Fitting a nanobody to the strand face of a DUF4279 protein

A binder at this site has to cover exposed hydrophobic side chains while accommodating the charged and polar groups between them, which are costly to bury without partners. The target is a DUF4279 domain-containing protein from Bacillales, and the site is a face of strands bordered by loops. The binder is a 118-residue nanobody. Every structure and effect on binding described here comes from computation rather than experiment.

Target sequence: MEKPTTNIRSYFCVFGDNFPLDEFTQKIAITPTETRTKGALYTIGKTQHESYTSSWTYEIDDQRTSDPTLQINELIDIFTNKVNIINHFKKKYKLQCKIAVILVFPETSGLFINQKLIKFAYDTDSEYDIDIYRDEI

Starting nanobody: EVQLVESGGGLVQPGGSLRLSCTASGMKKGFLGMGWYRQAPGNQRELAATISSNGGTNYADSVKGRFTISRDKNTVYLQMNSLKPEDTAVYYCHLLYHYPMIGPVDYWGQGTQVTVSS

Predicted starting complex, target first:
Amino acid sequence: MEKPTTNIRSYFCVFGDNFPLDEFTQKIAITPTETRTKGALYTIGKTQHESYTSSWTYEIDDQRTSDPTLQINELIDIFTNKVNIINHFKKKYKLQCKIAVILVFPETSGLFINQKLIKFAYDTDSEYDIDIYRDEI
Amino acid sequence: EVQLVESGGGLVQPGGSLRLSCTASGMKKGFLGMGWYRQAPGNQRELAATISSNGGTNYADSVKGRFTISRDKNTVYLQMNSLKPEDTAVYYCHLLYHYPMIGPVDYWGQGTQVTVSS
């Protein structure tokens, strides 16, 4: 039986209240997919919201795959050689990091977190934030 | 800003057919699910049909075999066959989307009236 497909989206996010977003982007030499400035307004539906913190996000687009861990590996590979830069900014500006994974998958699917993914999270003091949704929504 | 544009409602005789469409604009990429909920006068809004970003579908028992949901990119379609007076309702397009740092968010269309009467 072939492994059923899963839809995955994942991102790495650095965030904090006093985050010099442009300086970080220049130093890390990676173009983020999204930034938000603390206090910036955004609209969801007809309701206006305010960003509670500043954030720098690099997101890999949705992918339907039988091996969702491959996307997380791709994401981490982008940042593996940037750990020192990330940690410098984290200490200087009191920032936090997370690796977010959004999954839509069938009831019998799973996610494998290998030692490479664990090491990156440990080295950057990042947390995994995994949101799981059933294939019937 | 994400917007949902619905079309295809109207008045139809019992046994007839209608096709609803809903396009999500302003969305970057990806969604968790899209579909249709309906609300008859005096009732709560209820699921009619949904389709997930992974392609799974879910139908209310009352419409199984008569309604078919499908998706092409950011547009979802509801083919409604063998319509009954009980299908009379306002049909609302629904989008479930996940924003970085915010989480899941529901979006609702303005609603389109479907009326089935002889």

Numbering is sequential along each chain, with no antibody scheme applied. All replacements are in the binder, in its three binding loops (CDR1 to CDR3), and each trial builds on the running best and is compared with it.

Trial 1 changes S to I at position 52 in CDR2 and P to F at position 100 in CDR3. S52 hydrogen bonds to target D135, while P100 rests on target Y11 and T57. The pair is predicted to make the nanobody bind far worse, and no reliable pose emerges. Lost hydrogen bonding or crowding by the phenyl ring could be responsible.

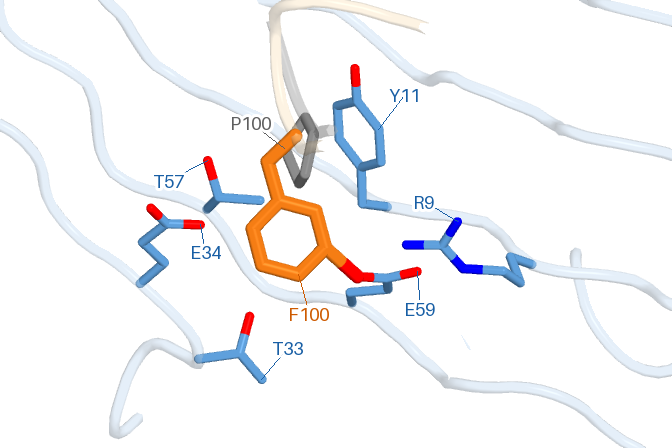
P to F at position 100 near target Y11 and T57, with the old side chain gray, the new one orange and target residues blue. In every panel, a dashed line is a polar contact in that particular model; the text counts only contacts that most of the models share.

Trial 2 changes N to A at position 54 in CDR2, where asparagine hydrogen bonds to target R64, D135 and the backbones of T5 and N7. Predicted binding is improved, and this becomes the running best. A54 touches target V104 and bonds through its backbone to target T5 and R64. The amide's hydrogen bonds may not have repaid the cost of stripping away its water.

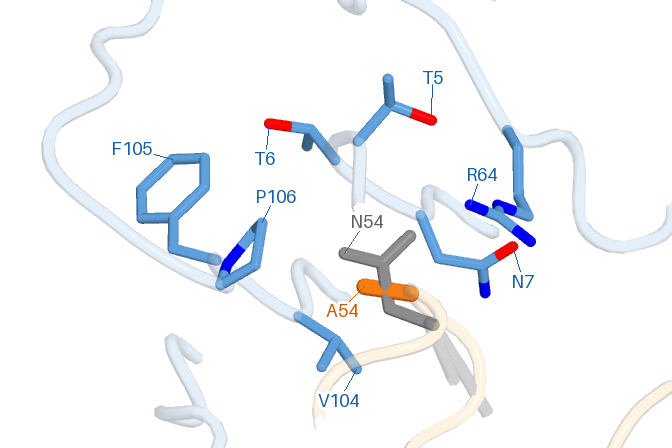
N to A at position 54, beside target T5, R64 and V104.

Trial 3 changes K to R at position 29 in CDR1 and G to S at position 56 in CDR2. K29 lies against target R9, E59 and D61, while G56 only grazes the target. In the model this seems to help binding, and both are carried forward. R29 adds a salt bridge to target E59, whereas S56 stays peripheral. The bridge is a plausible reason, though neither replacement is tested alone.

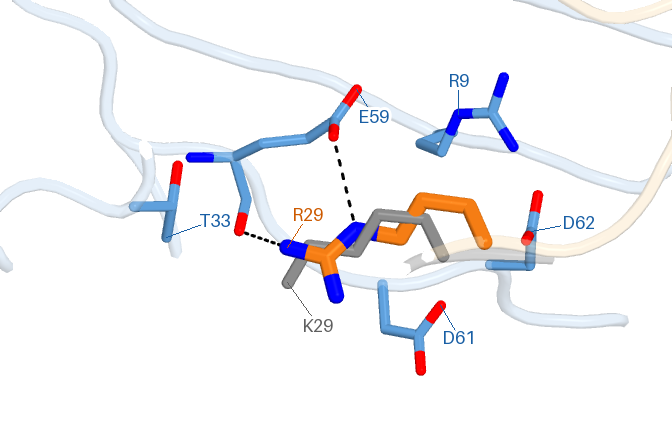
K to R at position 29, with target R9, E59 and D61.

Trial 4 changes R to F at position 29 and, in CDR3, H to Y at position 98 and Y to H at position 99. R29 pairs with target E59, H98 hydrogen bonds to target D131, and Y99 touches target I44. The complex is expected to form far less readily, and its geometry is uncertain. Phenylalanine cannot keep the salt bridge, but any of the three might contribute.

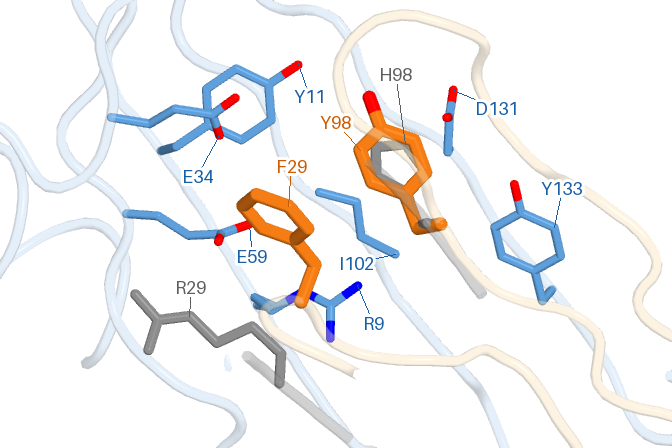
R to F at position 29 and H to Y at position 98, overlaid on the earlier pose near target R9, E59 and D131.

Trial 5 changes M to F at position 101 and P to L at position 104, both in CDR3. M101 nestles against target C13 and F15, and P104 meets target Y133. The modelled interaction weakens greatly, with no dependable placement. A rigid ring may not fit where methionine bends, and losing proline may loosen the loop.

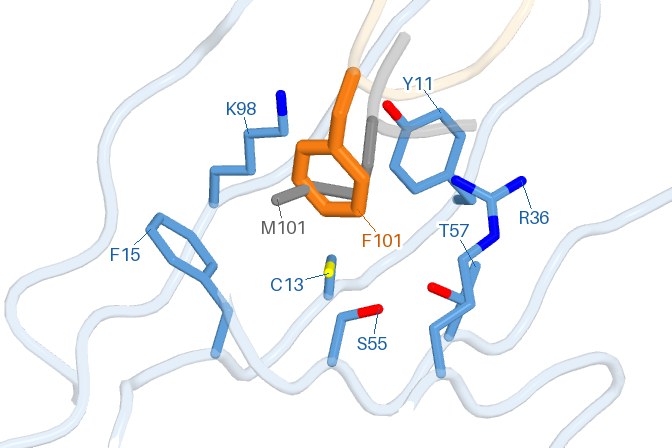
M to F at position 101, overlaid on the earlier pose beside target C13 and F15.

Trial 6 changes A to N at position 54, where alanine now touches target V104 and P106. This reversal is predicted to make the nanobody bind worse, so alanine stays. N54 hydrogen bonds to the backbones of target T5 and V104, yet loses to alanine in a second background. Extra hydrogen bonds apparently do not justify an amide here.

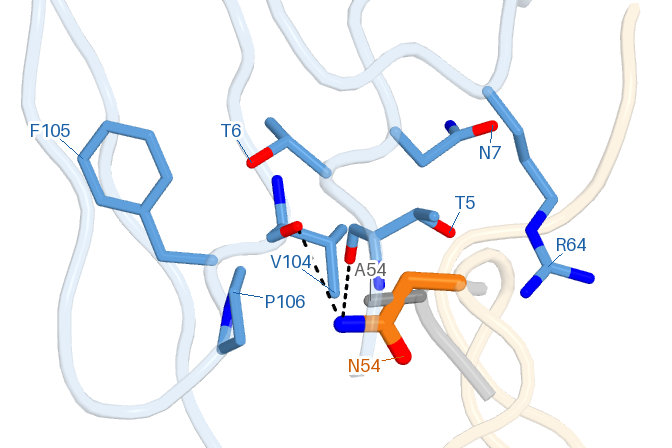
A to N at position 54, among target T5, V104 and P106.

Trial 7 changes A to L at position 54 and P to I at position 100. The alanine contacts target V104 and P106, the proline target Y11 and T57. Computed binding is badly impaired. Both new side chains touch more of the target, but binder R29 loses its bond to the target E59 backbone. The added bulk may shift the nanobody on the surface.

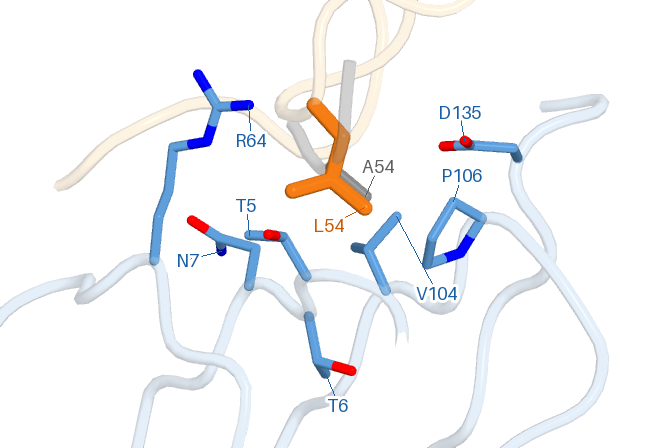
A to L at position 54, with target N7, R64 and V104.

Trial 8 changes M to Y at position 101, the residue lying on target C13 and F15. In the prediction this seems to hurt binding a great deal. Y101 keeps target F15 and hydrogen bonds to target Y52 but leaves C13, while binder P100 loses target R36 and T57. The ring probably cannot sit where methionine does and displaces its neighbor.

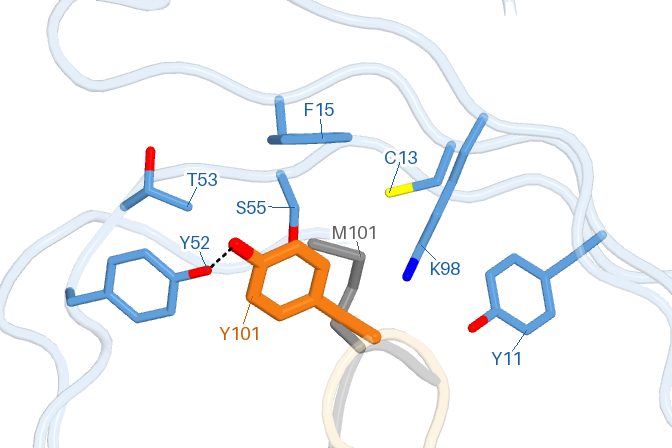
M to Y at position 101, near target C13, F15 and Y52.

Trial 9 changes L to F at position 32 in CDR1 and Y to W at position 99. These touch target Y133 and I44, respectively. The complex is predicted to form much less readily. W99 still meets I44, but F32 moves onto target N7, I8, R9, I102 and V104, and binder S53 loses its hydrogen bond to N7. The phenyl ring may be intruding on that polar contact.

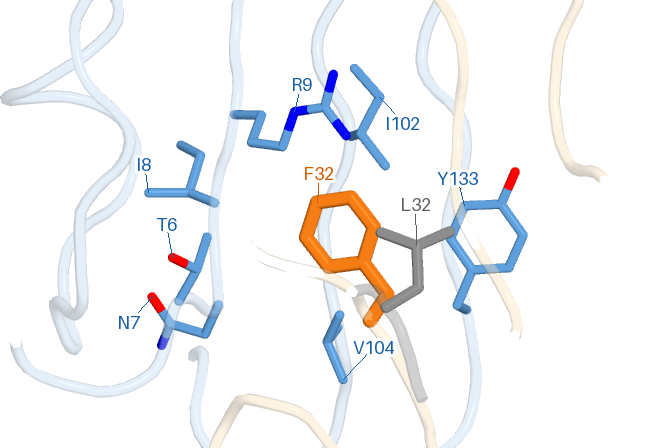
L to F at position 32, with target N7, R9 and Y133.

Trial 10 changes S to D at position 53 in CDR2, where serine hydrogen bonds to target N7. Once aspartate is introduced, the computed interaction weakens sharply and no trustworthy pose remains. A carboxylate is probably costly to bury here, and nearby target D62 could repel it.

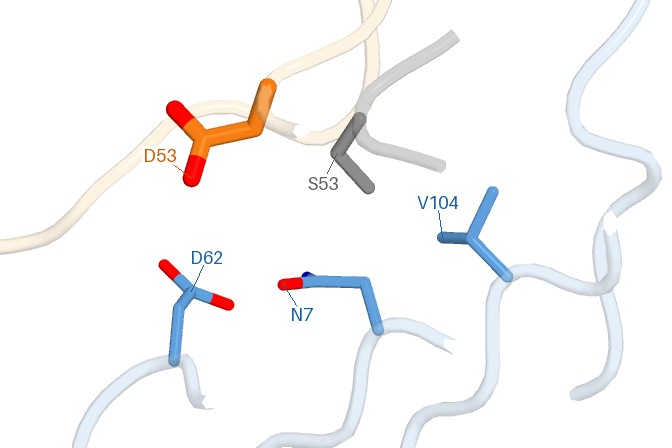
S to D at position 53, near target N7, D62 and V104.

Trial 11 changes N to R at position 58 in CDR2, H to Y at position 98, and Y to W at position 107 in CDR3. N58 skims target D135 and E136, H98 contacts target R9, I102 and D131, and Y107 bonds to the target G45 backbone. Together they are predicted to make the nanobody bind better, and all three enter the running best.

Y98 trades the D131 hydrogen bond for one to target Y11 and lies against R9, Y11 and I102. W107 gives up its hydrogen bond but covers target I44 as well as G45, while R58 remains marginal. Broader aromatic contact may explain the gain, though no single replacement can be credited. Y98 also appears in trial 4, so a poor combination need not condemn each member.

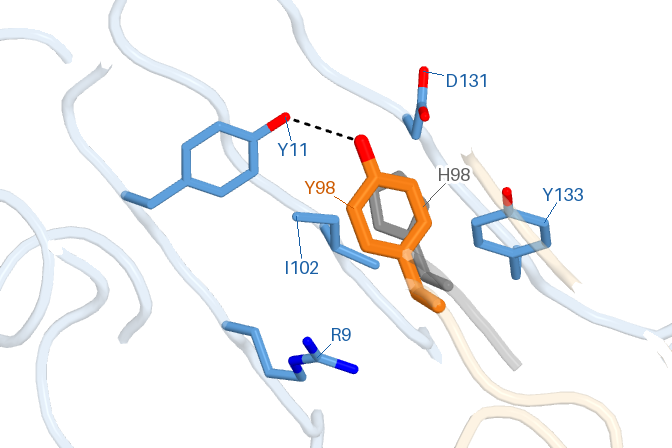
H to Y at position 98, among target R9, Y11, I102 and D131.

Trial 12 changes A to S at position 54, P to Q at position 100 and W to S at position 107. On the target, A54 meets V104 and P106, P100 meets Y11 and T57, and W107 covers I44 and G45. Predicted binding is severely impaired, without a clear pose. All three put polar groups at largely nonpolar contacts, which likely sacrifices hydrophobic burial.

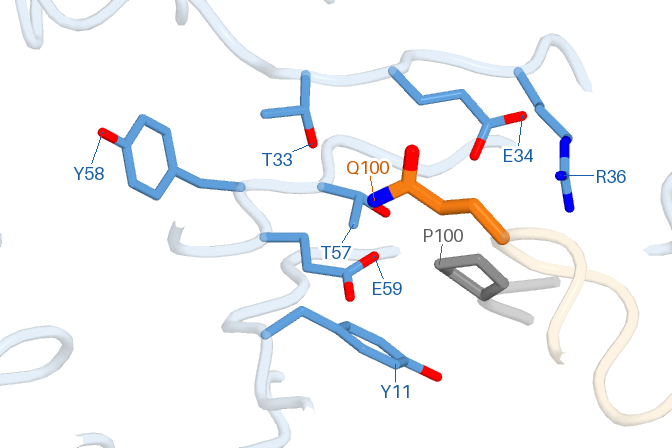
P to Q at position 100, overlaid on the earlier pose near target Y11, R36 and T57.

Trial 13 changes S to T at position 56 and P to L at position 104. S56 brushes target F105, P106 and D135, and P104 now only grazes target Y133. The pair seems to hurt modelled binding greatly. T56 settles on D135 and L104 on Y133, but binder R29 loses target I60 and D62. Closer local contact may come at the expense of the overall fit.

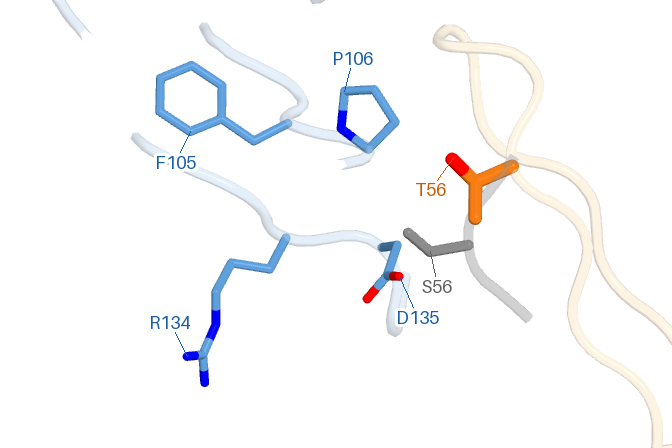
S to T at position 56, beside target F105, P106 and D135.

Trial 14 changes R to L at position 29 and L to I at position 32. R29 holds target E59 by a salt bridge and bonds to the E59 and I60 backbones, while L32 touches target Y133 and I137. The complex is expected to form far less readily, and cannot be placed reliably. Leucine lacks arginine's polar end, a likely cost, though isoleucine's branching may also matter.

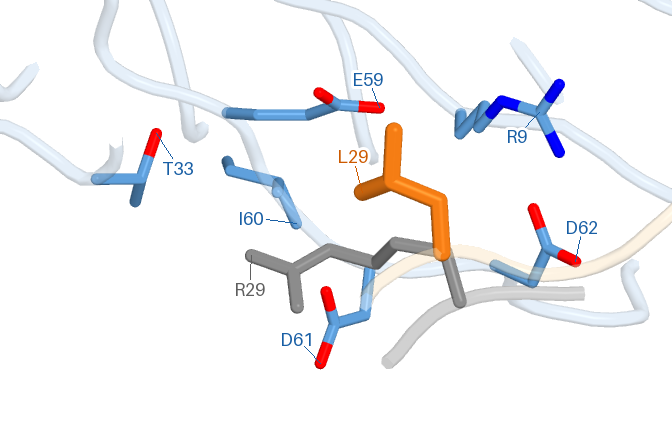
R to L at position 29, with target E59, I60 and D62.

Trial 15 changes P to M at position 100 and W to S at position 107. The proline sits on target Y11 and T57, the tryptophan on target I44 and G45. The predicted interaction weakens greatly, leaving the pose unresolved. Methionine is nonpolar but lacks proline's backbone constraint, and serine covers little surface, so either could be at fault.

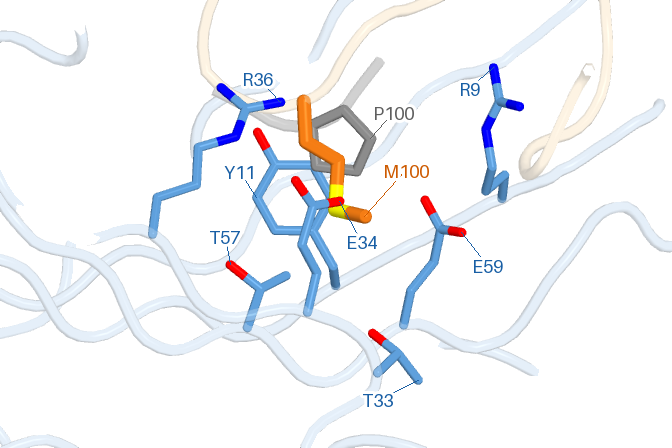
P to M at position 100, near target Y11, R36 and T57.

Trial 16 changes S to Y at position 52, where serine now rests against target I137. This is predicted to make the nanobody bind far worse. Y52 makes only glancing contact with target V104, R134 and D135, and binder R29 loses its bonds to the target backbone. The ring seems too large to fit without shifting the binder.

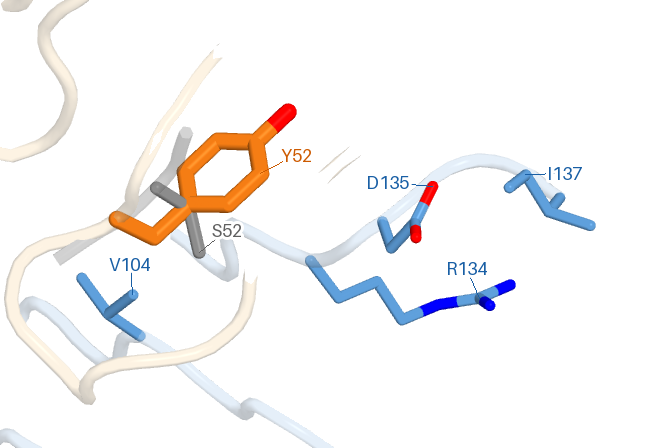
S to Y at position 52, beside target R134, D135 and I137.

Trial 17 changes R to Y at position 29, P to E at position 100 and V to L at position 105 in CDR3. Their target partners include E59, Y11 and I44, respectively. Computed binding is heavily impaired, with no convincing pose. Removing a positive charge while adding a negative one near target E34 and E59 is plausibly unfavorable.

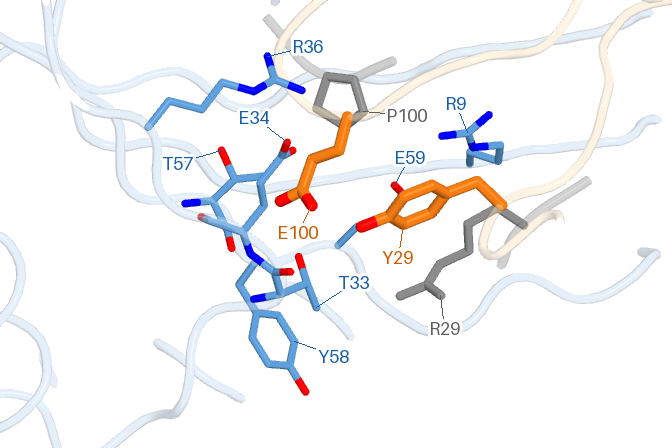
R to Y at position 29 and P to E at position 100, overlaid on the earlier pose near target E34, T57 and E59.

Trial 18 changes R to H at position 29, G to D at position 30 in CDR1 and Y to T at position 97 in CDR3. R29 pairs with target E59, the G30 backbone bonds to target R9 and D62, and Y97 skims R9. In the model this seems to hurt binding badly. H29 hydrogen bonds to E59 without a salt bridge, D30 sits against D62, and T97 has no lasting contact. Binder Y98 also loses target Y11. The missing bridge and adjacent acids may both contribute.

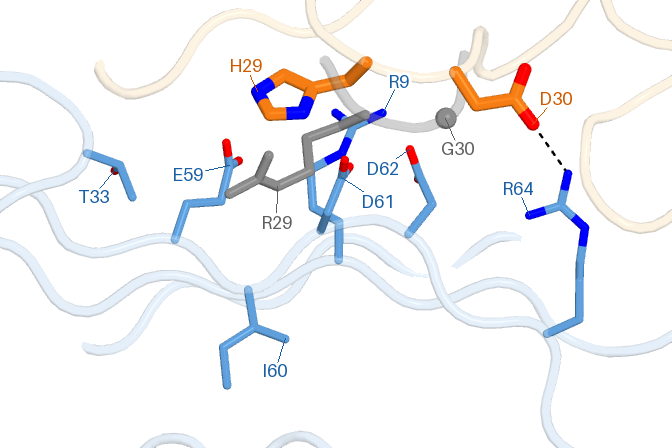
R to H at position 29 and G to D at position 30, with target R9, E59 and D62.

The overall best is the design from trial 11, carrying R29, A54, S56, R58, Y98 and W107. It is predicted to bind far better than the starting nanobody, and its interface is modelled with confidence.

Final nanobody: EVQLVESGGGLVQPGGSLRLSCTASGMKRGFLGMGWYRQAPGNQRELAATISSAGSTRYADSVKGRFTISRDKNTVYLQMNSLKPEDTAVYYCHLLYYYPMIGPVDWWGQGTQVTVSS

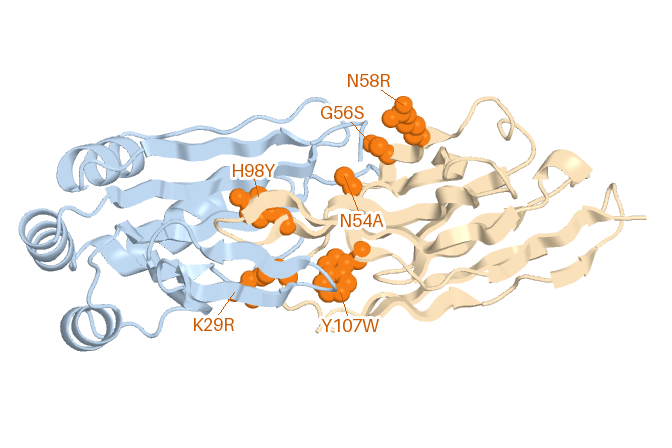
The whole final complex, with the target pale blue, the binder pale orange and side chains that differ from the start as orange spheres.

The predictions favor a largely nonpolar CDR3 spread across the strands: Y98 against target R9, Y11 and I102, compact P100 on target Y11 and T57, flexible M101 on target C13 and F15, and Y99, V105 and W107 around target I44. In CDR1 they favor a long, positive side chain at position 29 for target E59, with G30 beside target D62 and L32 on target Y133. CDR2 does best with small, uncharged residues: S52 by target I137, S53 bonding to target N7, and A54 against target V104 and P106.

The clearest things to avoid, each tested alone, are tyrosine at binder position 52 or 101, aspartate at 53 and asparagine at 54. Every variant that gives up binder R29, L32, P100, P104 or W107 is also predicted to bind far worse, although always alongside other replacements, so keeping those is the cautious choice. On this surface, the predictions favor added bulk or hydrogen bonds only where the rest of the interface can stay seated.